User: The target is a viral head decoration protein: MAEWGFILFKQTKRHIMGILDKNINGTDWSSVNVLSGLPIGTPMAIQLKTNAMILLFESATKPTAQSKDGVLVSNIFNEDSTKIITANSQEIWAKCANDYDSAIINIQEIGGI
The starting design is a 74-residue minibinder: SIDREGGTPESTLARAARGLLRKYKRANPGITRADLERVARENEDVFLRNYGIFGITRAEIRAELARQIERVLQ

Here is the predicted structure of the unmutated complex.
Amino acid sequence: MAEWGFILFKQTKRHIMGILDKNINGTDWSSVNVLSGLPIGTPMAIQLKTNAMILLFESATKPTAQSKDGVLVSNIFNEDSTKIITANSQEIWAKCANDYDSAIINIQEIGGI
Amino acid sequence: SIDREGGTPESTLARAARGLLRKYKRANPGITRADLERVARENEDVFLRNYGIFGITRAEIRAELARQIERVLQ
């Protein structure tokens, strides 16, 4: 009984610390593929979990830090803020849109359908 | 590539403004125009902080909030 509870606690803790939440900032772009460990081209769901705005951009090279290119995703009033990426062939980059802000995103692999 | 639908600063602003005001309307179905206008004024700085970096002005934010108040009251 106690050993099984201990095992479940470890698995739950590992899941929470895994790819559940990743921090991104406004000073430079972060690779979503690197943050998540998902290979380039892997379909994924990206959920913006904090009250912020982010830019998502598909590119073979990291965008310049000043770039405002990409798809804007906003969660400033806790509305639906999940973006599904299904057909991609290049690295996915994310940046908090405001240079002085940071954001937390959740990245999940979605089925290879 | 990444689905671009609804991902522009202008469309995102419109959606965020609607979300704010609908939240108050859902919480209080009898909410008045004056109450919604107060909510809009109280939140202008939040919108400006987030959307000013795309060149959207306070006047444009006010206009969008006013449009969304009318939509919520219909």
């Amino acid at each position: 009984m106690a050993e099984w509870g201990f095992i479940l606690f470890k698995q739950t803790k590992r899941h929470i610390m895994g790819i559940l939440d990743k921090n991104i900032n406004g000073t430079d772009w972060s690779s979503v593929n690197v943050l998540s460990g998902l290979p380039i081209g892997t379909p994924m769901a990206i959920q913006l979990k904090t009250n912020a705005m982010i830019l998502l951009f598909e590119s073979a090279t990291k965008p310049t830090a000043q770039s405002k290119d990409g798809v804007l995703v906003s969660n400033i009033f806790n509305e639906d803020s999940t973006k599904i990426i299904t057909a991609n062939s290049q690295e996915i980059w994310a940046k908090c849109a405001n240079d002085y802000d940071s954001a937390i995103i959740n990245i999940q692999e979605i089925g290879g359908i | 590539s990444i689905d671009r639908e609804g991902g522009t600063p202008e469309s995102t602003l419109a959606r965020a403004a609607r979300g704010l005001l609908r939240k108050y309307k859902r919480a209080n179905p009898g909410i008045t125009r004056a109450d919604l206008e107060r909510v809009a004024r109280e939140n202008e700085d939040v919108f400006l902080r987030n959307y000013g970096i795309f060149g959207i002005t306070r006047a444009e934010i006010r206009a969008e909030l006013a449009r969304q108040i009318e939509r919520v009251l219909q």
Where do they meet?

Advisor: The site spans target strands bearing Met53, Leu55 to Glu58, Val71, Leu72 and Ile85, and loops bearing Phe77, Glu79 and Ala97. The binder engages it through its N-terminal loop, its first two helices and the loop after them. All structures and binding changes here are computed, not measured.

User: What does Gly7Glu/Asn50Gln/Phe54Ile do to the binder?

Advisor: It ranks far worse, with no reliable placement. In the parent sequence, Gly7 makes a backbone hydrogen bond with target Leu72, Asn50 meets target Met53, and Phe54 lies against target Lys68, Leu72 and Ala97. Any of these could be disrupted.

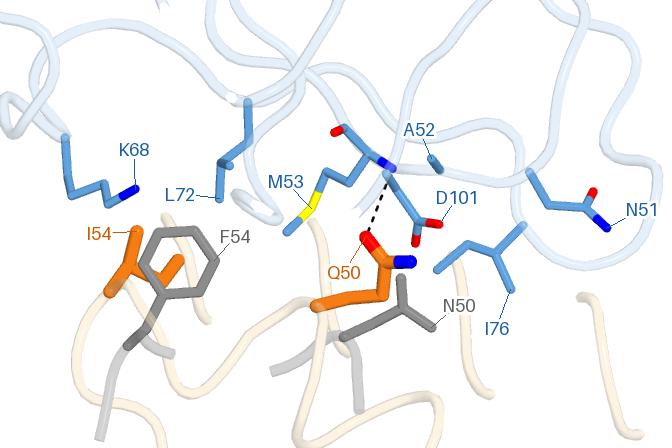
Asn50Gln and Phe54Ile near target Met53, Lys68 and Leu72, with old side chains gray, new ones orange and target residues blue. Each close-up shows one of several predicted models, with close polar atoms joined by dashes; some don't hold up in repeat predictions, and the text doesn't count them.

User: And Asp3Met/Gly7Val/Ile53Val?

Advisor: This is predicted to impair binding greatly, leaving the pose uncertain. Asp3 had hydrogen-bonded to target Lys83, and Ile53 had touched target Ala97. Branched valine may also hinder Gly7's backbone pairing.

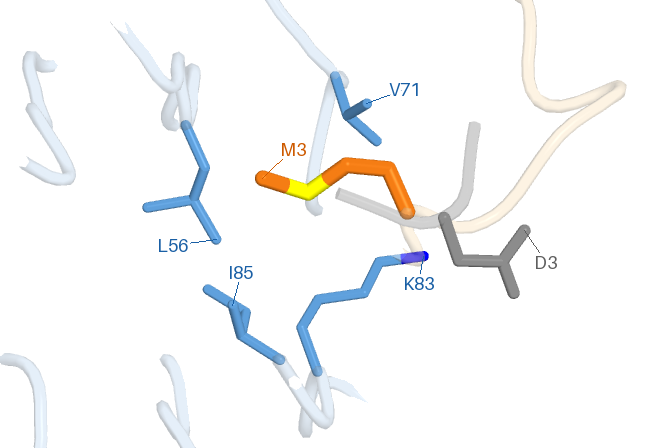
Asp3Met beside target Val71, Lys83 and Ile85.

User: What about Pro9Met/Thr12Tyr/Asn43Phe?

Advisor: The variant ranks far lower and finds no dependable pose. Pro9 and Thr12 had rested against target Leu72, where larger side chains may not fit. Asn43 had only grazed target Phe77.

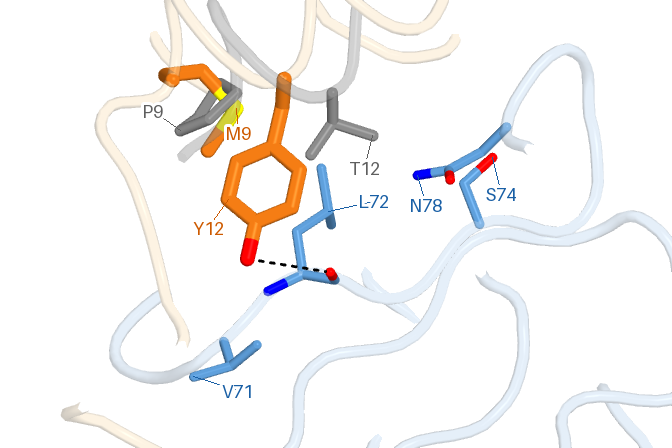
Thr12Tyr and Pro9Met near target Leu72 and Ser74.

User: How does Ile2Met/Thr12Val/Val46Ile fare?

Advisor: It ranks better and becomes the parent sequence. Flexible, nonpolar Met2 keeps target Leu56, Phe57, Glu58, Val71 and Ile85, though it loses Lys83 and Ile92. Val12 stays on target Leu72 and trades Ser74 for a backbone hydrogen bond to Asn78. Ile46 makes no lasting contact. No single mutation can be credited.

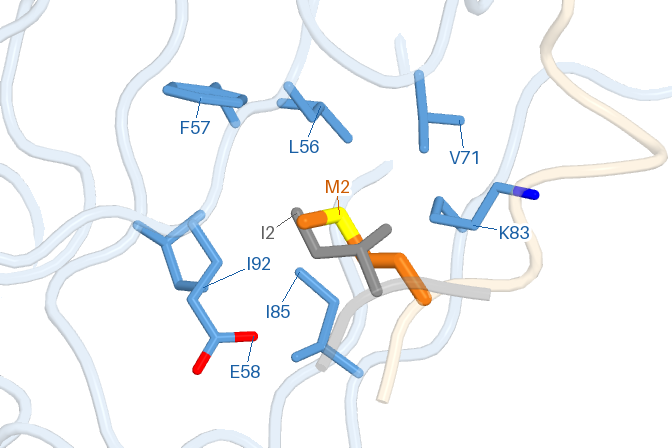
Ile2Met among target Leu56, Phe57, Val71 and Ile85.

User: And Ser1His/Ala16Lys/Phe54Tyr?

Advisor: Predicted binding is much worse, with no trustworthy pose. Tyrosine adds a hydroxyl where Phe54 met target Leu55, Lys68 and Leu72, and lysine adds charge near target Ile76 and Phe77. Either may suit these largely nonpolar surroundings poorly. Ser1 had only light contacts.

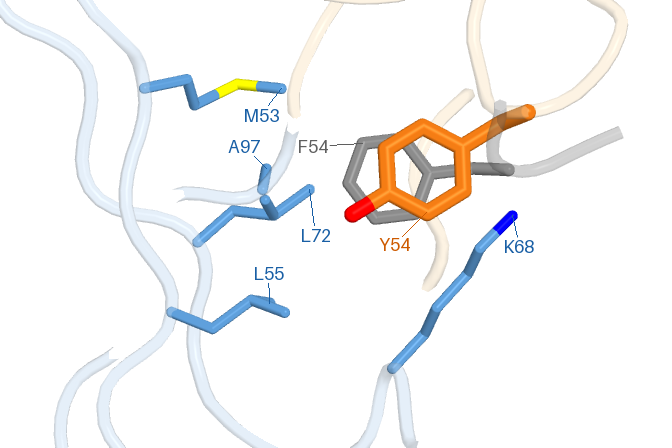
Phe54Tyr near target Leu55, Lys68 and Leu72.

User: What happens with Met2Ile/Val12Thr/Arg22Lys?

Advisor: It ranks about the same, so the parent sequence stays. Ile2 regains target Ile92 and adds a backbone hydrogen bond to Glu58, Thr12 recovers target Ser74, and Lys22 loses a faint touch on target Glu79. Positions 2 and 12 seem to accept either residue.

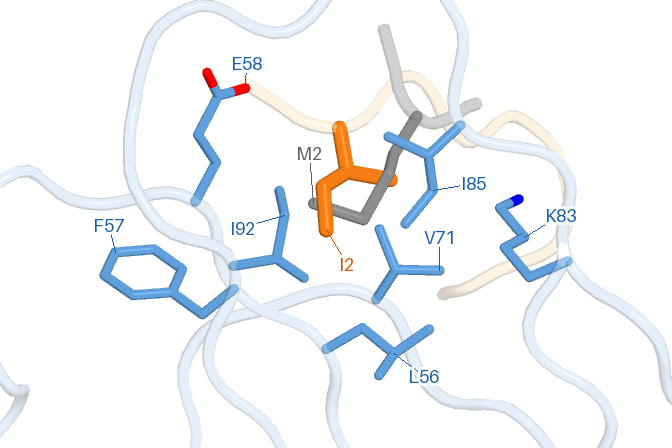
Met2Ile among target Glu58, Val71 and Ile92.

User: And Ser1Asp/Ile53Met/Phe54Leu?

Advisor: This ranks far lower, and its placement is unresolved. Leucine remains nonpolar but lacks the flat ring that met target Leu55 and Leu72, so shape may matter. The changes at Ile53, beside target Ala97, and at Ser1 could also contribute.

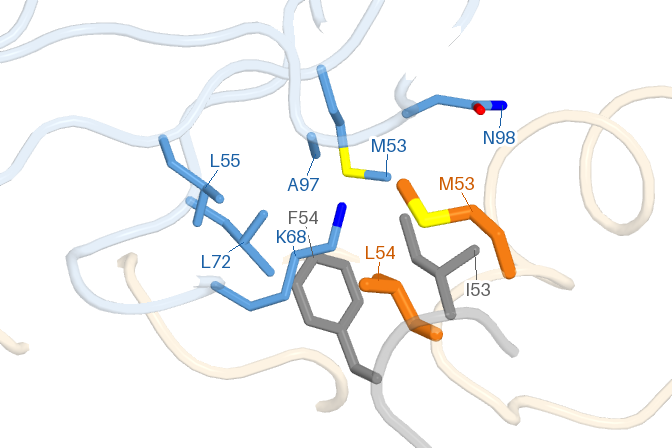
Phe54Leu and Ile53Met near target Leu55, Leu72 and Ala97.

User: What about Asp3Gln/Arg4Phe/Val12Leu?

Advisor: It is predicted to bind much worse. Position 4 moves from target Val71 to Ile84, Gln3 brushes target Ile85 and Ala87, and Leu12 loses the hydrogen bond to target Asn78. Despite some new contacts, Asn50 leaves target Met53 and Phe54 leaves target Leu55, suggesting a less favorable seating.

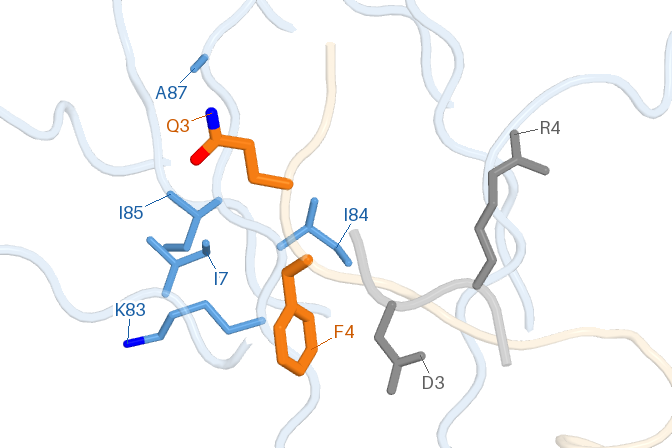
Arg4Phe and Asp3Gln near target Ile84, Ile85 and Ala87, with the old binder laid onto the new pose.

User: How does Gly6Asn/Arg33Val/Glu70Ala do?

Advisor: It is predicted to improve binding, and all three mutations carry forward. Position 6 skims target Leu72 before and after, while 33 and 70 make no persistent contact, so the contacts do not explain the gain.

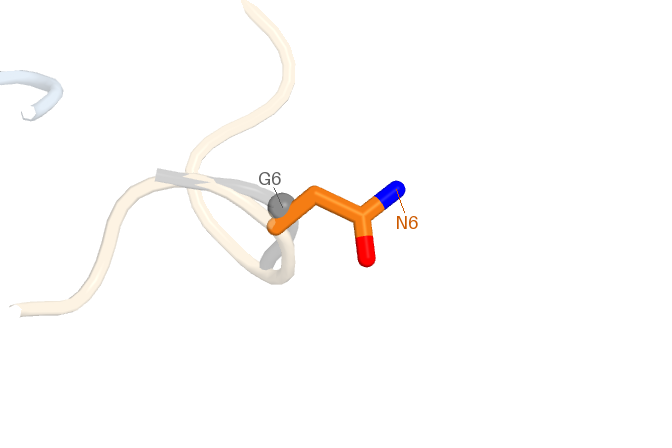
Gly6Asn, with no target residue close enough to be drawn.

User: And Met2Val/Ala16Leu/Phe54Trp?

Advisor: The ranking is far worse, with no credible pose. Valine may underfill Met2's place beside target Leu56 and Phe57, while leucine and tryptophan may crowd target Phe77 and Leu72, respectively.

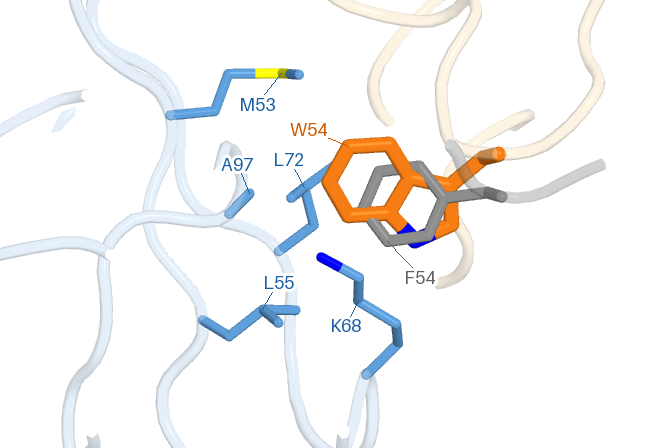
Phe54Trp near target Leu55, Lys68 and Leu72.

User: What does Asp3Gln/Gly7Tyr/Tyr51Ile do?

Advisor: It is predicted to impair binding severely, and no clear pose emerges. A bulky ring replaces the glycine paired with target Leu72, and the ring against target Met53 disappears. Asp3's contacts had been slight.

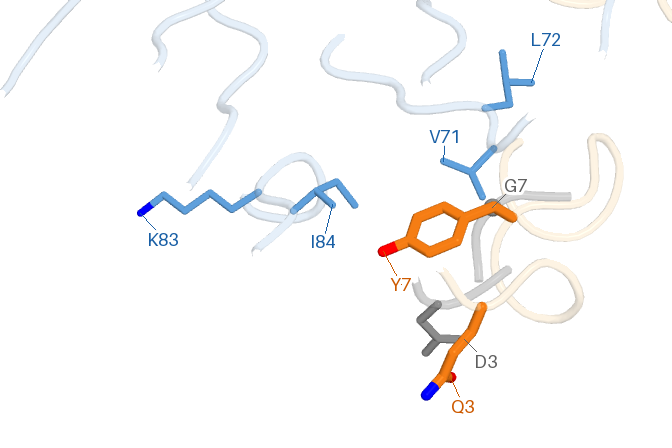
Gly7Tyr and Asp3Gln near target Val71, Leu72 and Lys83.

User: And Arg4Asn/Pro9Arg/Arg15Glu?

Advisor: This variant ranks much lower, without a settled pose. The old residues only brushed the target, around Val71, Leu72 and Asn78, so contacts explain little. Losing proline at the start of the first helix, or reversing a charge, might matter.

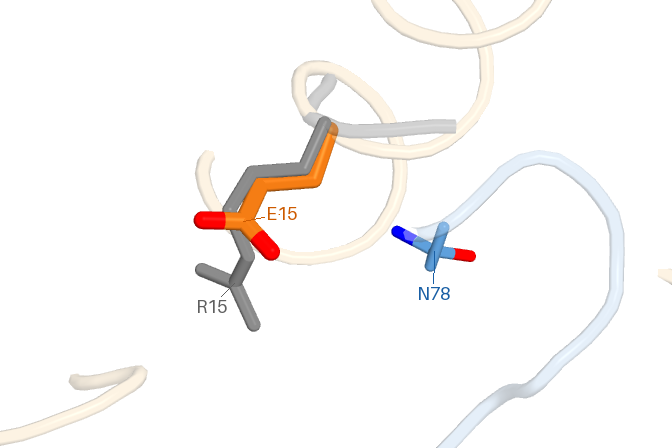
Arg15Glu near target Asn78, with the variant laid onto the earlier design's pose.

User: What about Ser1Gln/Gly7Asp/Tyr51Phe?

Advisor: It ranks far worse. Asp7 touches target Val71 but loses the backbone bond with Leu72. Gln1 keeps its backbone bond with target Ala87 but not Thr86, and Phe51 still meets target Met53. Arg49 gains a salt bridge to target Asp101, but Arg26 loses one to target Glu79, and Phe54 leaves target Leu55. As with the other Gly7 replacements, a side chain there plausibly disturbs the backbone pairing.

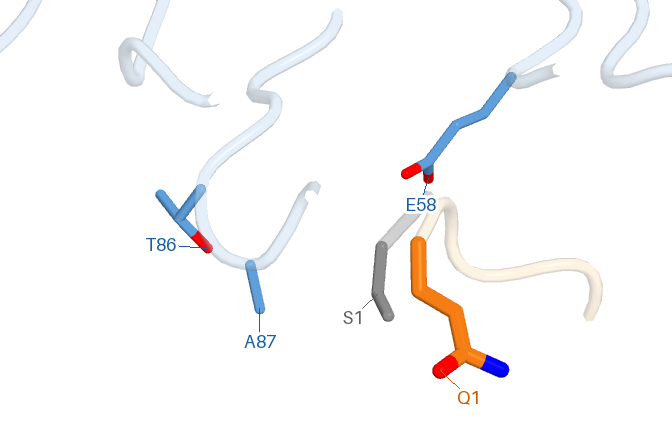
Ser1Gln near target Glu58, Thr86 and Ala87.

User: And Val12Thr/Ala16Leu/Leu20Lys?

Advisor: The variant is predicted to bind far worse and cannot be placed reliably. Threonine was tolerated earlier, so suspicion falls on added bulk at 16 and on a charge replacing Leu20's nonpolar contact with target Phe77.

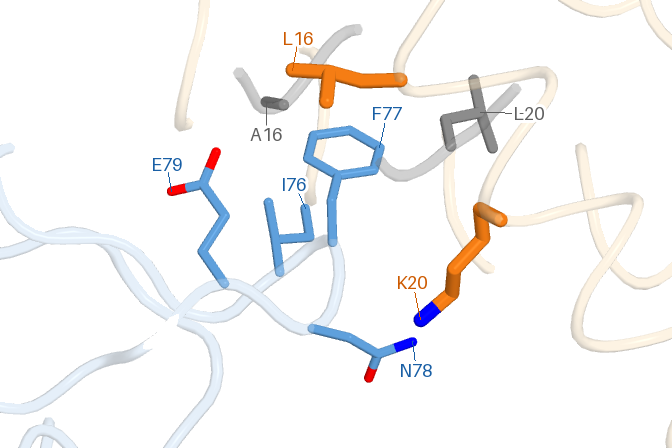
Leu20Lys and Ala16Leu near target Ile76 and Phe77.

User: How about Phe47Ser/Arg49Leu/Phe54His?

Advisor: It ranks far lower, with its pose in doubt. Serine removes the ring against target Phe77, and histidine puts a more polar ring by target Leu55 and Leu72, both probably weakening hydrophobic contact. Arg49 had only skimmed target Asn98 and Tyr100.

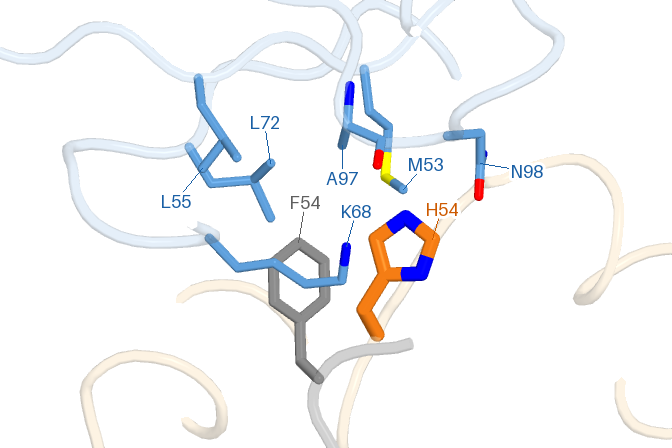
Phe54His near target Leu55 and Leu72, with the variant laid onto the earlier design's pose.

User: And Arg15Gln/Leu48Val/Arg49Lys?

Advisor: This ranks higher and is kept. Gln15 still grazes target Asn78, Lys49 grazes target Asn98 and Tyr100, and Val48 has no stable contact. Elsewhere, Arg22 gains a salt bridge with target Glu79 and Ile46 settles against target Phe77, though Ser1 loses its backbone bond with target Ala87. The benefit may therefore be indirect.

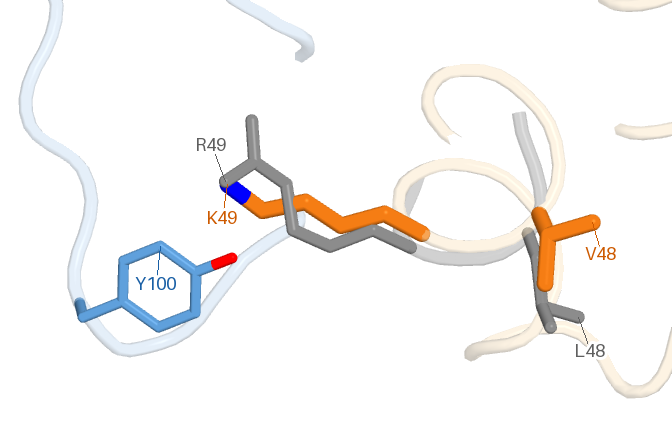
Arg49Lys and Leu48Val, with target Tyr100.

User: Which design is best overall?

Advisor: That last variant ranks far better than the start, with a confidently predicted interface. It carries Ile2Met/Gly6Asn/Thr12Val/Arg15Gln/Arg33Val/Val46Ile/Leu48Val/Arg49Lys/Glu70Ala.
Its sequence is: SMDRENGTPESVLAQAARGLLRKYKRANPGITVADLERVARENEDIFVKNYGIFGITRAEIRAELARQIARVLQ

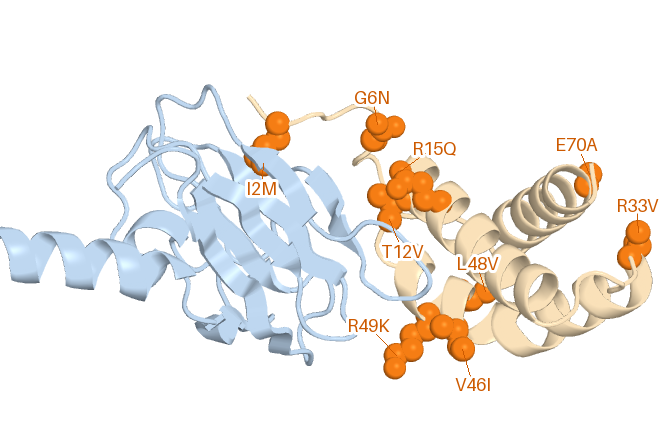
The final complex, with the target pale blue, the binder pale orange and side chains that differ from the start as orange spheres.

User: What does this target want from a binder?

Advisor: The predictions favor methionine or isoleucine at binder position 2, against target Leu56, Phe57, Val71 and Ile85. Around target Leu72, they favor glycine at 7 for backbone pairing, compact valine or threonine at 12, and phenylalanine at 54. Target Phe77 takes nonpolar Leu20, Ile46 and Phe47, while target Glu79 pairs with positively charged Arg22 and Arg26. Binder Asn50 and Tyr51 cover target Met53, and binder Ile53 meets target Ala97.

They disfavor replacing Gly7 or Phe54, enlarging position 12 or 16, and putting polar residues at 20 or 47. Because those mutations always came with others, each warning is an inference.